A single histidine stands out in the patch of target surface studied here, with lysines, acids and a few greasy side chains around it. The target is a YcfA family protein from Ligilactobacillus, and the sequence shown may be only one domain of it. The binder is a nanobody of 116 residues. Every structure and every outcome below is computed; none has been measured in a laboratory.

Target sequence: MSEMTAKKLIDLLKKNGYNEVSIKGDHHKYKRETDGKTFVVPYTSLKSTIAPGTYKAICRQAGIAG
Starting nanobody: EVQLVESGGGQVETGGSLRLSCQASGSFSSVEKVAWFRQRPGKEREFVATIIIDDGSTTYGSSVKGRFTISRDNAKSTVYLQMNSLKPEDTAVYYCYALGEYGRSWGQGTQVTVSS

This is the structural model for those sequences.
């Protein structure tokens, strides 16, 4: 995939049990209820492009193959 | 920018229901998601529910799942929060949040008080 948007990443996170739990500015915190794992996704719009390195880092933090 | 006006708050007994409204000034065409957050006395603002305007998908906080329903009426530029089976723990100021192409906005809040 040459293009990854915040919307696509959020959809992937939701499929893997993560929900948004807080927002501070552009920082959107996600939490998986089954184990309480949390991390932050930075975006200003759902149409924002997520850099491939950032996308991979978020997937690693979230425990998602990618 | 989008301006948000919350309404529908008030006082209700335990087990009762309320419906909150969040009306956006202008069109939903630029609005991407709307969420409700609440701030309970002495607590930080916490997530309640979100709806993605484009596809209608919803997500709920664990403490309200099964009791609250978020929905939208794009023709009226309005998002609703239907709150059923209310508990004293739901007492809070409820804030509407909108994220759009040009930024984010918070409403000024509406008080919900659930008496035992």
């Amino acid at each position: 995939m040459s293009e990854m948007t915040a919307k696509k990443l959020i959809d992937l996170l939701k499929k893997n049990g993560y929900n948004e739990v807080s927002i501070k500015g552009d920082h959107h915190k996600y939490k998986r209820e089954t184990d309480g794992k949390t991390f932050v996704v930075p975006y200003t719009s759902l149409k924002s492009t997520i850099a491939p390195g950032t996308y991979k880092a978020i997937c690693r933090q979230a425990g998602i193959a990618g | 920018e989008v301006q948000l006006v919350e309404s529908g708050g008030g006082q209700v007994e335990t087990g009762g229901s309320l419906r909150l409204s969040c009306q956006a000034s202008g069109s939903f065409s630029s609005v991407e998601k709307v969420a409700w957050f609440r701030q309970r006395p002495g607590k930080e603002r916490e997530f309640v529910a979100t709806i993605i305007i484009d596809d209608g998908s919803t997500t709920y906080g664990s403490s309200v799942k099964g009791r609250f329903t978020i929905s939208r009426d794009n023709a009226k530029s309005t998002v609703y929060l239907q709150m059923n089976s209310l508990k004293p723990e739901d007492t809070a100021v409820y804030y509407c949040y909108a994220l759009g192409e040009y930024g984010r906005s918070w409403g000024q809040g509406t008080q919900v008080t659930v008496s035992s």

Both chains are numbered sequentially, so the nanobody numbers follow no antibody scheme. The histidine is the target's H28, on a strand. Near it lie the target's I23, G25, D26, Y43 and T44. Further along come L46 and K47 in a loop, K7, I10, D11 and K14 on a helix, and N19 and E20 on a strand. Each mutant below is compared with the template, the best design so far, which at first is the starting nanobody. Try to guess each outcome before reading on.

What happens when the template takes three swaps, T58I in CDR2 with L99T and R104K in CDR3?

Result: the mutant is predicted to diminish binding strongly, and the template stays. In the template, L99 packs against the target's Y43, S45 and L46, R104 pairs with D26 and rests on G25, and the backbone of T58 hydrogen-bonds to K14. The mutant's modelled placement is too uncertain to read any new contacts. Threonine is smaller and more polar than leucine, so a poorer fit to L46 may contribute, but the three swaps are not separated.

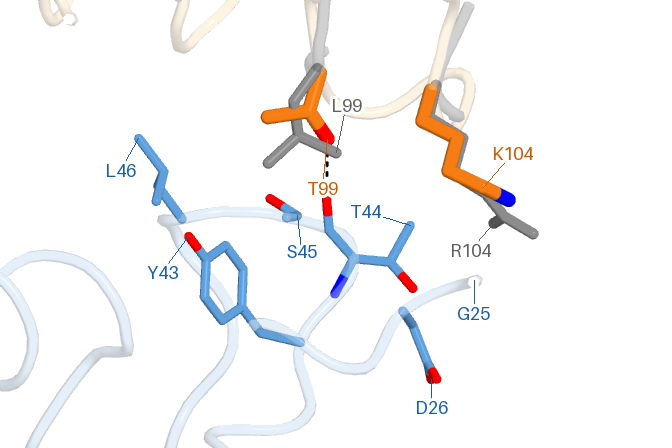
Close-up of L99T and R104K, old side chains gray and new ones orange, with the target's G25, D26, Y43, T44, S45 and L46 in blue. Each close-up shows one of several predicted models, with close polar atoms joined by dashes; the text follows the consensus of the predictions, so the two can differ.

What do three CDR3 swaps do together: E101M, Y102D and R104W?

Result: the predicted effect is neutral, and the template is kept. E101 gives up a salt bridge with the target's K47, and M101 only grazes that lysine. Residue 102 has no steady partner before or after. R104 loses its charge pair with D26, while W104 packs against both G25 and D26. Perhaps the broad tryptophan surface offsets the lost charge pairs.

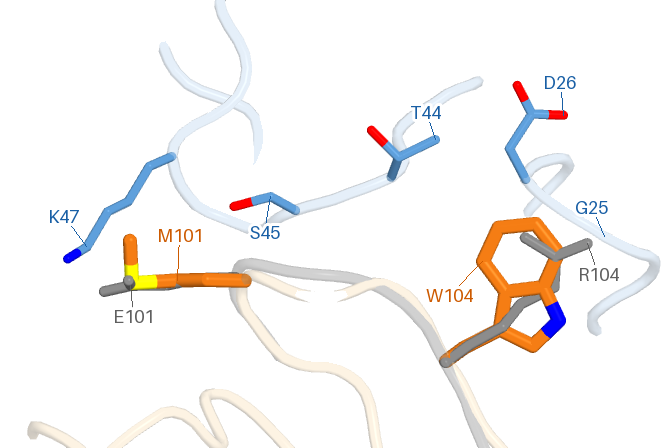
Close-up of R104W and E101M with the target's G25, D26, T44, S45 and K47.

How does the template respond to E32S and K33L in CDR1, joined by L99F in CDR3?

Result: this mutant is computed to be strongly unfavorable, so the template is unchanged. E32 hydrogen-bonds to S45 and to the backbone of L46, and packs on both. K33 forms a salt bridge with the target's E20 and a hydrogen bond to Y43. L99 sits against Y43, S45 and L46. No reliable pose emerges for the mutant. Leucine at 33 cannot carry the charge that pairs with E20, a likely cost, though the other swaps may matter as much.

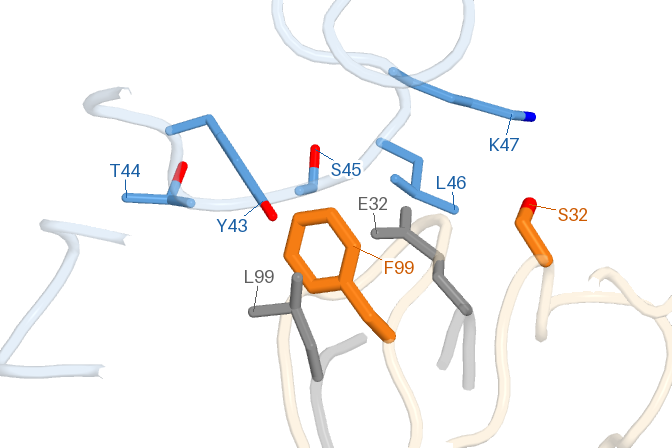
Close-up of L99F and E32S with the target's Y43, T44, S45, L46 and K47.

What if T58N in CDR2 is paired with L99S in CDR3?

Result: binding is predicted to weaken greatly, and the template remains. The template's T58 reaches K14 through its backbone, and L99 covers Y43, S45 and L46. The model gives no dependable position for either new residue. Serine is small and polar, so it probably covers L46 less well than leucine does; the share owed to T58N is unknown.

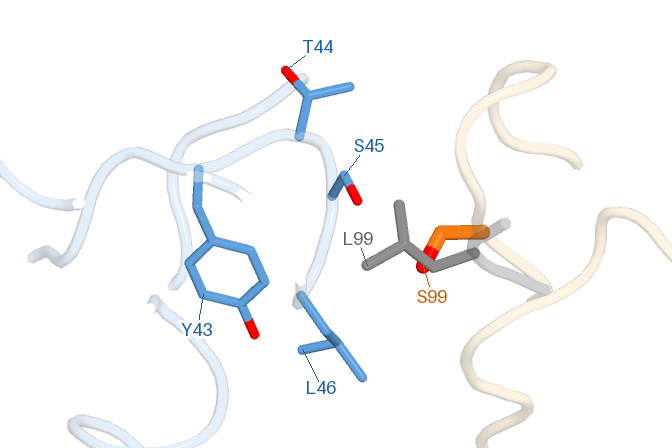
Close-up of L99S with the target's Y43, T44, S45 and L46.

Two milder-looking swaps come next: K33R in CDR1 keeps a positive charge, and L99M in CDR3 keeps a greasy side chain. What do they do?

Result: the predicted effect is strongly negative, and the template holds its place. K33 pairs with E20 and hydrogen-bonds to Y43, while L99 packs on Y43, S45 and L46. The mutant's pose cannot be trusted, so the fate of these contacts is unclear. Charge and greasiness are both preserved, so the old contacts alone do not explain the size of the predicted drop.

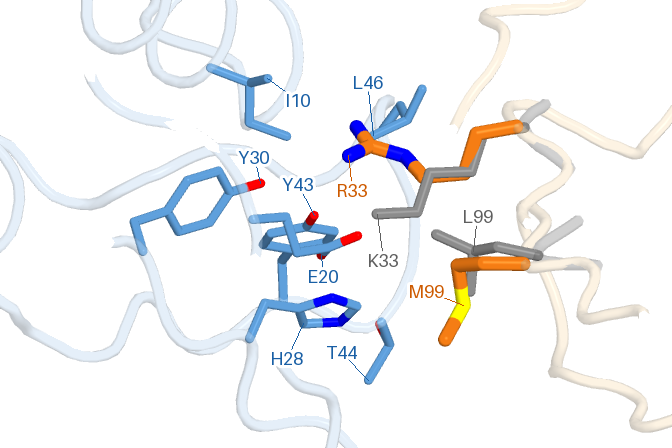
Close-up of L99M and K33R, the mutant laid onto the earlier design's pose, with the target's I10, E20, H28, Y30, Y43, T44 and L46.

What follows from E32D in CDR1, T59V in CDR2 and Y97V in CDR3?

Result: the trio is predicted to diminish binding by a large margin, leaving the template as it was. E32 hydrogen-bonds to S45 and the backbone of L46, T59 packs on N19, and Y97 packs on I23. Where the new side chains settle is not predicted with confidence. Valine lacks tyrosine's aromatic ring and so may cover I23 less fully, but no single swap can be blamed.

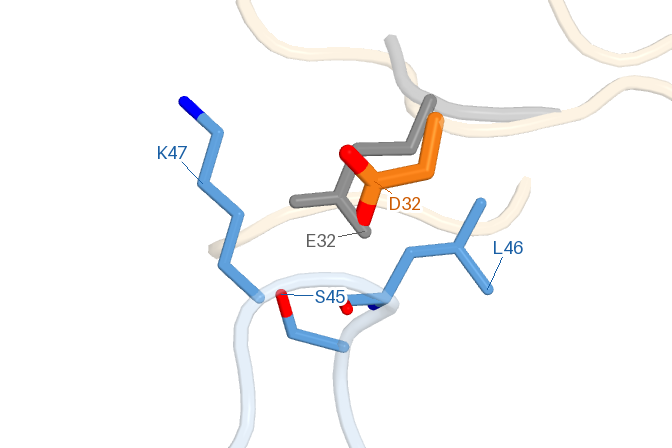
Close-up of E32D, the mutant laid onto the earlier design's pose, with the target's S45, L46 and K47.

The next mutant combines I52W in CDR2 with G100S and E101M in CDR3. Which way does it go?

Result: it is predicted to strengthen binding, and it becomes the new template. The whole pose shifts. I52 packs on K7 and L46, whereas W52 packs on I10 and K14. G100 only brushes T44 and S45; S100 forms a backbone-to-backbone hydrogen bond with L46. E101 trades its salt bridge with K47 for M101 packing on L46 and K47. Elsewhere, E32 leaves S45 and the backbone of L46 and pairs with K7, though close to the like-charged D11, and K33 gains a hydrogen bond to Y30. The larger greasy surface of tryptophan may help, but the shift blurs each swap's share.

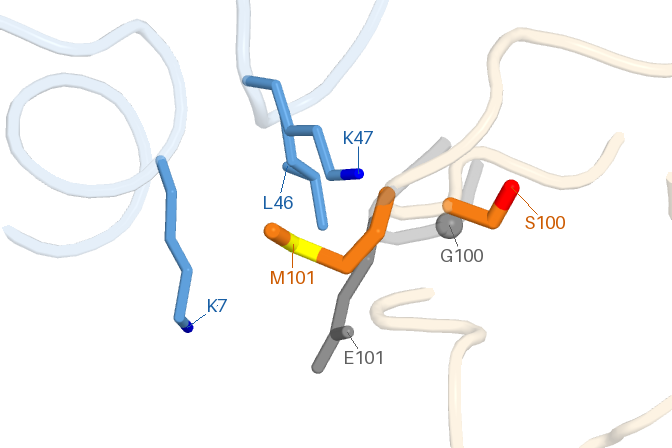
Close-up of E101M and G100S, the old binder laid onto the new pose, with the target's K7, L46 and K47.

On this new template, what do T59S in CDR2 and R104W in CDR3 do?

Result: the pair is predicted to boost binding, and the template now carries both. T59 packs on N19, while S59 hydrogen-bonds to it. After the pose shift, R104 hydrogen-bonds to H28 and to the backbone of G25 and T44, and packs on H28 and T44. W104 instead packs across I23, G25, H28, Y43 and T44. M101 also gains K7 and Y102 gains K47, while K33 loses its bond to Y30 and L99 loses Y43 and S45. A large aromatic side chain plausibly suits this mixed patch, though S59 may share the predicted gain.

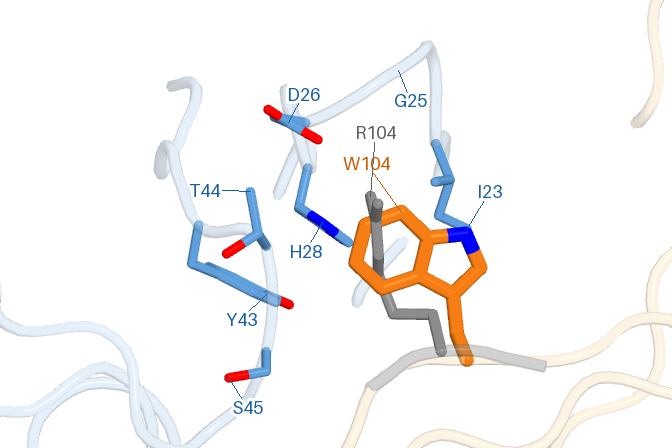
Close-up of R104W with the target's I23, G25, D26, H28, Y43, T44 and S45.

What is the effect of D55L in CDR2 with Y102W in CDR3?

Result: this mutant is computed to be highly unfavorable, and the template does not change. D55 forms a salt bridge with K14; L55 finds no steady partner. At 102, tyrosine and tryptophan both pack on K47. Leucine has no charge to offer K14, so the lost salt bridge is a likely contributor.

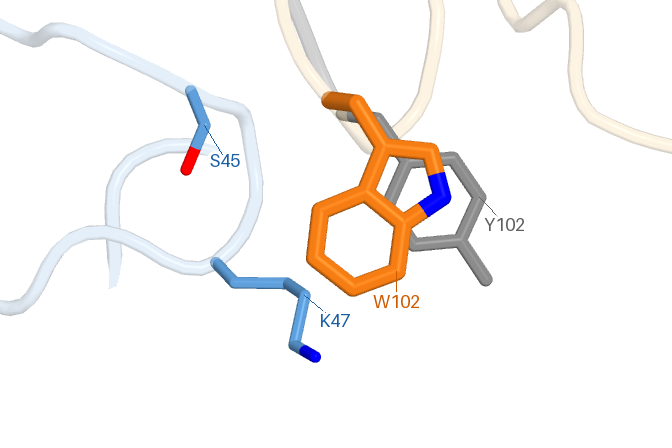
Close-up of Y102W with the target's S45 and K47.

What if both tryptophans are replaced, by W52I in CDR2 and W104Q in CDR3?

Result: a large loss of binding is predicted, and the template stands. W52 packs on I10 and K14, but I52 merely skims K14. W104 covers I23, G25, H28, Y43 and T44; Q104 hydrogen-bonds to H28, to T44 and to the backbone of G25, yet packs only on T44. L99 regains Y43 and S45, while K33 no longer packs on E20. The new polar contacts apparently do not replace the lost aromatic packing.

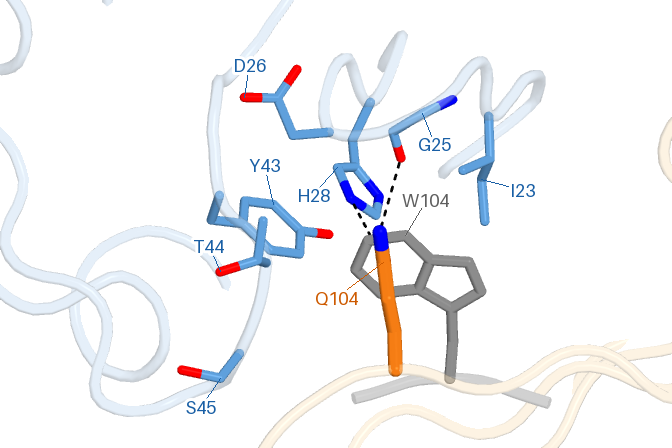
Close-up of W104Q with the target's I23, G25, D26, H28, Y43, T44 and S45.

How does the template fare with E32Y in CDR1 and D54R in CDR2?

Result: the predicted effect is positive, and this mutant is the new template. E32 pairs with K7 and packs on L46, but sits near the like-charged D11. Y32 packs on I10 and L46 and hydrogen-bonds to D11. D54 loses a salt bridge with K14, and R54 lies near K7, another positive charge. S57 gains a hydrogen bond to K14, while W52 lets go of I10. Removing the negative charge beside D11 may help; the two swaps are not tested apart.

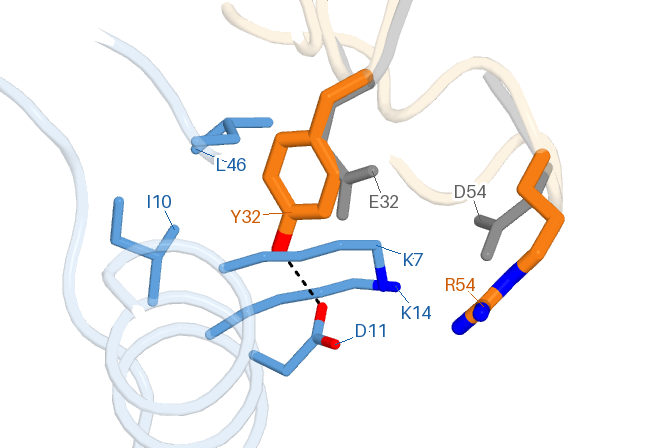
Close-up of E32Y and D54R with the target's K7, I10, D11, K14 and L46.

Two CDR3 swaps enlarge or reshape greasy and aromatic side chains: Y97W and L99F. What do they do?

Result: together they are predicted to weaken binding severely, so the template is retained. Y97 hydrogen-bonds to E20 and packs on E20 and I23, and L99 packs on L46. The mutant has no well-defined predicted pose. Both new side chains are bulkier, so crowding is possible, but the contacts cannot confirm it.

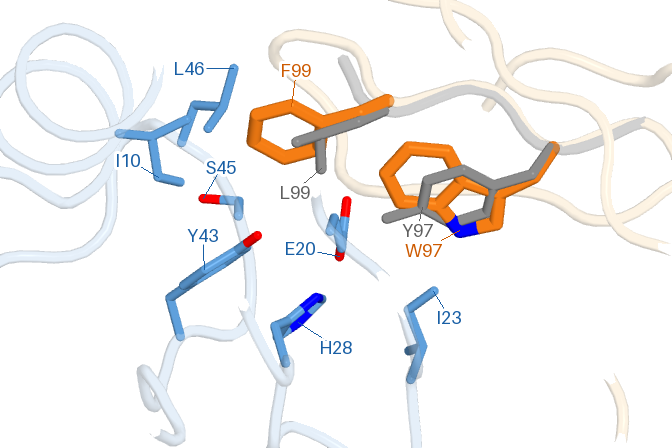
Close-up of Y97W and L99F, the mutant laid onto the earlier design's pose, with the target's I10, E20, I23, H28, Y43, S45 and L46.

What about Y32T in CDR1 with S100I in CDR3?

Result: the mutant is predicted to diminish binding, and the template stays put. Y32 packs on I10 and L46 and hydrogen-bonds to D11; T32 keeps only L46. Residue 100 touches L46 lightly in both forms. W52 regains I10 and M101 gains a backbone-to-backbone bond with L46, but W104 loses G25. Threonine's smaller, ring-free side chain probably accounts for part of the predicted loss.

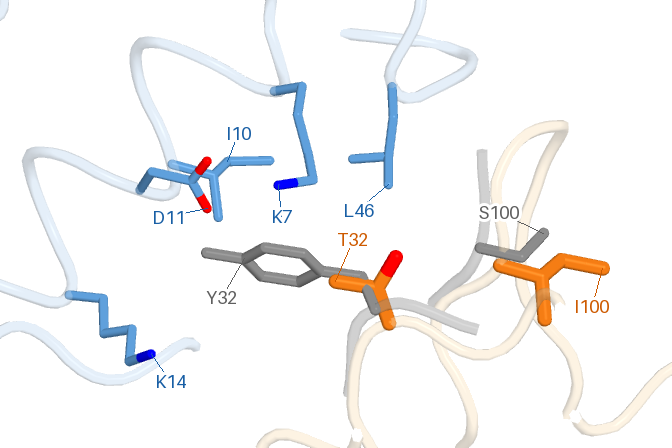
Close-up of Y32T and S100I with the target's K7, I10, D11, K14 and L46.

What happens with K33Q in CDR1 and D55E in CDR2?

Result: the pair is computed to be strongly unfavorable, and the template is unaltered. K33 packs on E20 and forms a salt bridge with it, and D55 pairs with K14. No firm pose is found for the mutant. Glutamine is neutral, so it cannot keep the salt bridge to E20. Glutamate keeps its charge but is longer, and its own effect is not isolated.

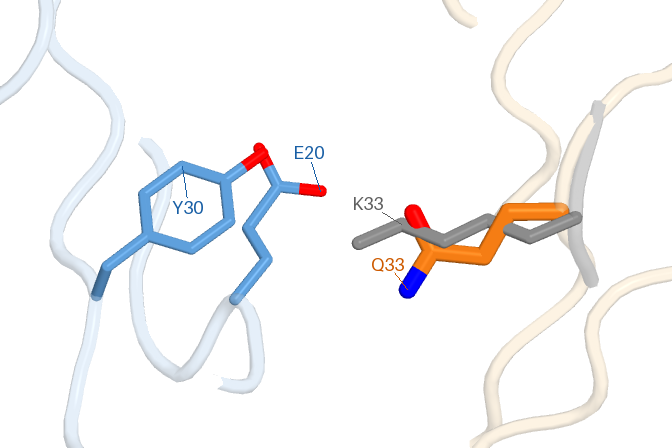
Close-up of K33Q with the target's E20 and Y30.

What do two small CDR2 swaps do: S57A and S59N?

Result: they are predicted to weaken binding, and the template is kept. S57 hydrogen-bonds to K14, whereas A57 has only a glancing contact. S59 hydrogen-bonds to N19; N59 packs on N19 instead. Alanine's side chain cannot hydrogen-bond, which fits the lost bond to K14, though either swap could drive the predicted drop.

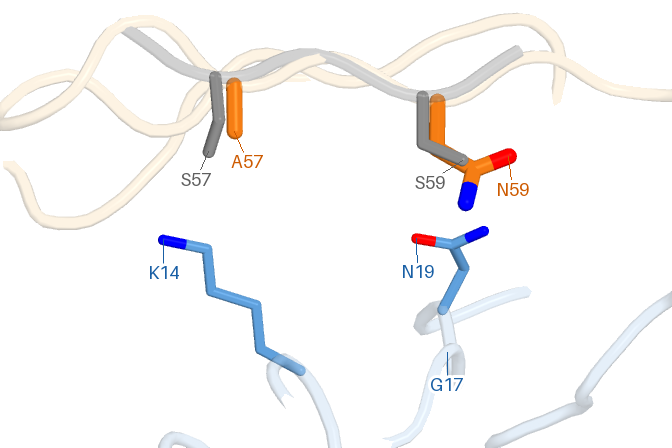
Close-up of S59N and S57A with the target's K14, G17 and N19.

What if charge comes back at two positions, through Y32E in CDR1 and W104R in CDR3?

Result: the predicted effect is strongly negative, and the template remains the best design. E32 again pairs with K7 beside D11 and packs on L46, losing I10. W104 packs on I23, G25, D26, H28 and T44; R104 forms a salt bridge with D26 and hydrogen bonds to H28 and to the backbone of G25 and T44, but packs only on H28 and T44. K33 stops packing on E20, M101 leaves K7 and Y102 leaves K47. The added polar bonds seem not to make up for the lost aromatic cover.

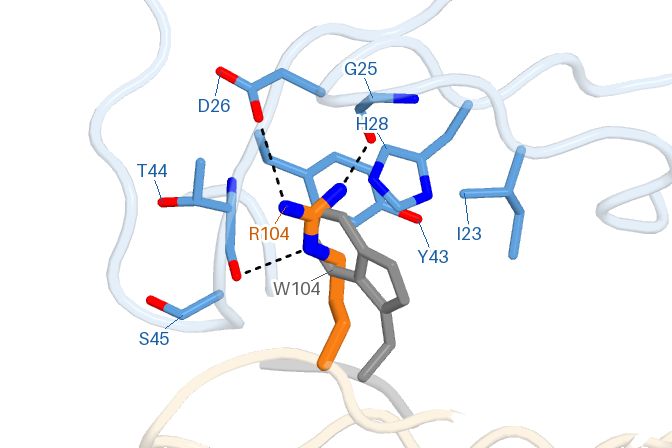
Close-up of W104R with the target's I23, G25, D26, H28, Y43, T44 and S45.

The best design carries E32Y, I52W, D54R, T59S, G100S, E101M and R104W, and is predicted to bind far better than the starting nanobody.

Best design: EVQLVESGGGQVETGGSLRLSCQASGSFSSVYKVAWFRQRPGKEREFVATIWIRDGSTSYGSSVKGRFTISRDNAKSTVYLQMNSLKPEDTAVYYCYALSMYGWSWGQGTQVTVSS

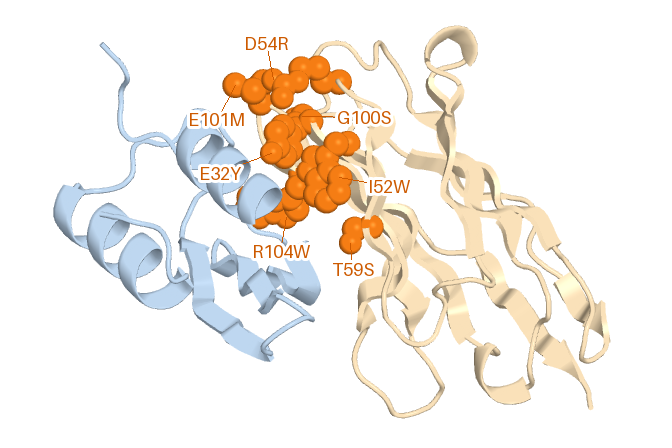
The whole final complex, target pale blue and binder pale orange, with the side chains that differ from the start as orange spheres.

So what does this target want from a binder? The predictions favor a broad aromatic at 104, over the target's I23, G25 and H28, once the pose has shifted; in the original pose, the mutant with W104 is merely neutral. They also favor tryptophan at 52, by K14, and tyrosine at 32, by I10, D11 and L46. Charge appears to matter at K33, facing E20, and at D55, facing K14, yet the mutants with K33R and D55E also fall sharply, so charge alone may not suffice. At 99, by L46, leucine is the safest choice: every mutant with threonine, serine, methionine or phenylalanine there does far worse, though always alongside another swap. Y97, by E20 and I23, is likewise best left alone. Serines at 57 and 59 suit K14 and N19 through hydrogen bonds. What to avoid, on these predictions, is an acid at 32 near D11, polar replacements for W104, and loss of the charges at 33 and 55. Most swaps are tried in company, so these lessons are leanings, not proofs.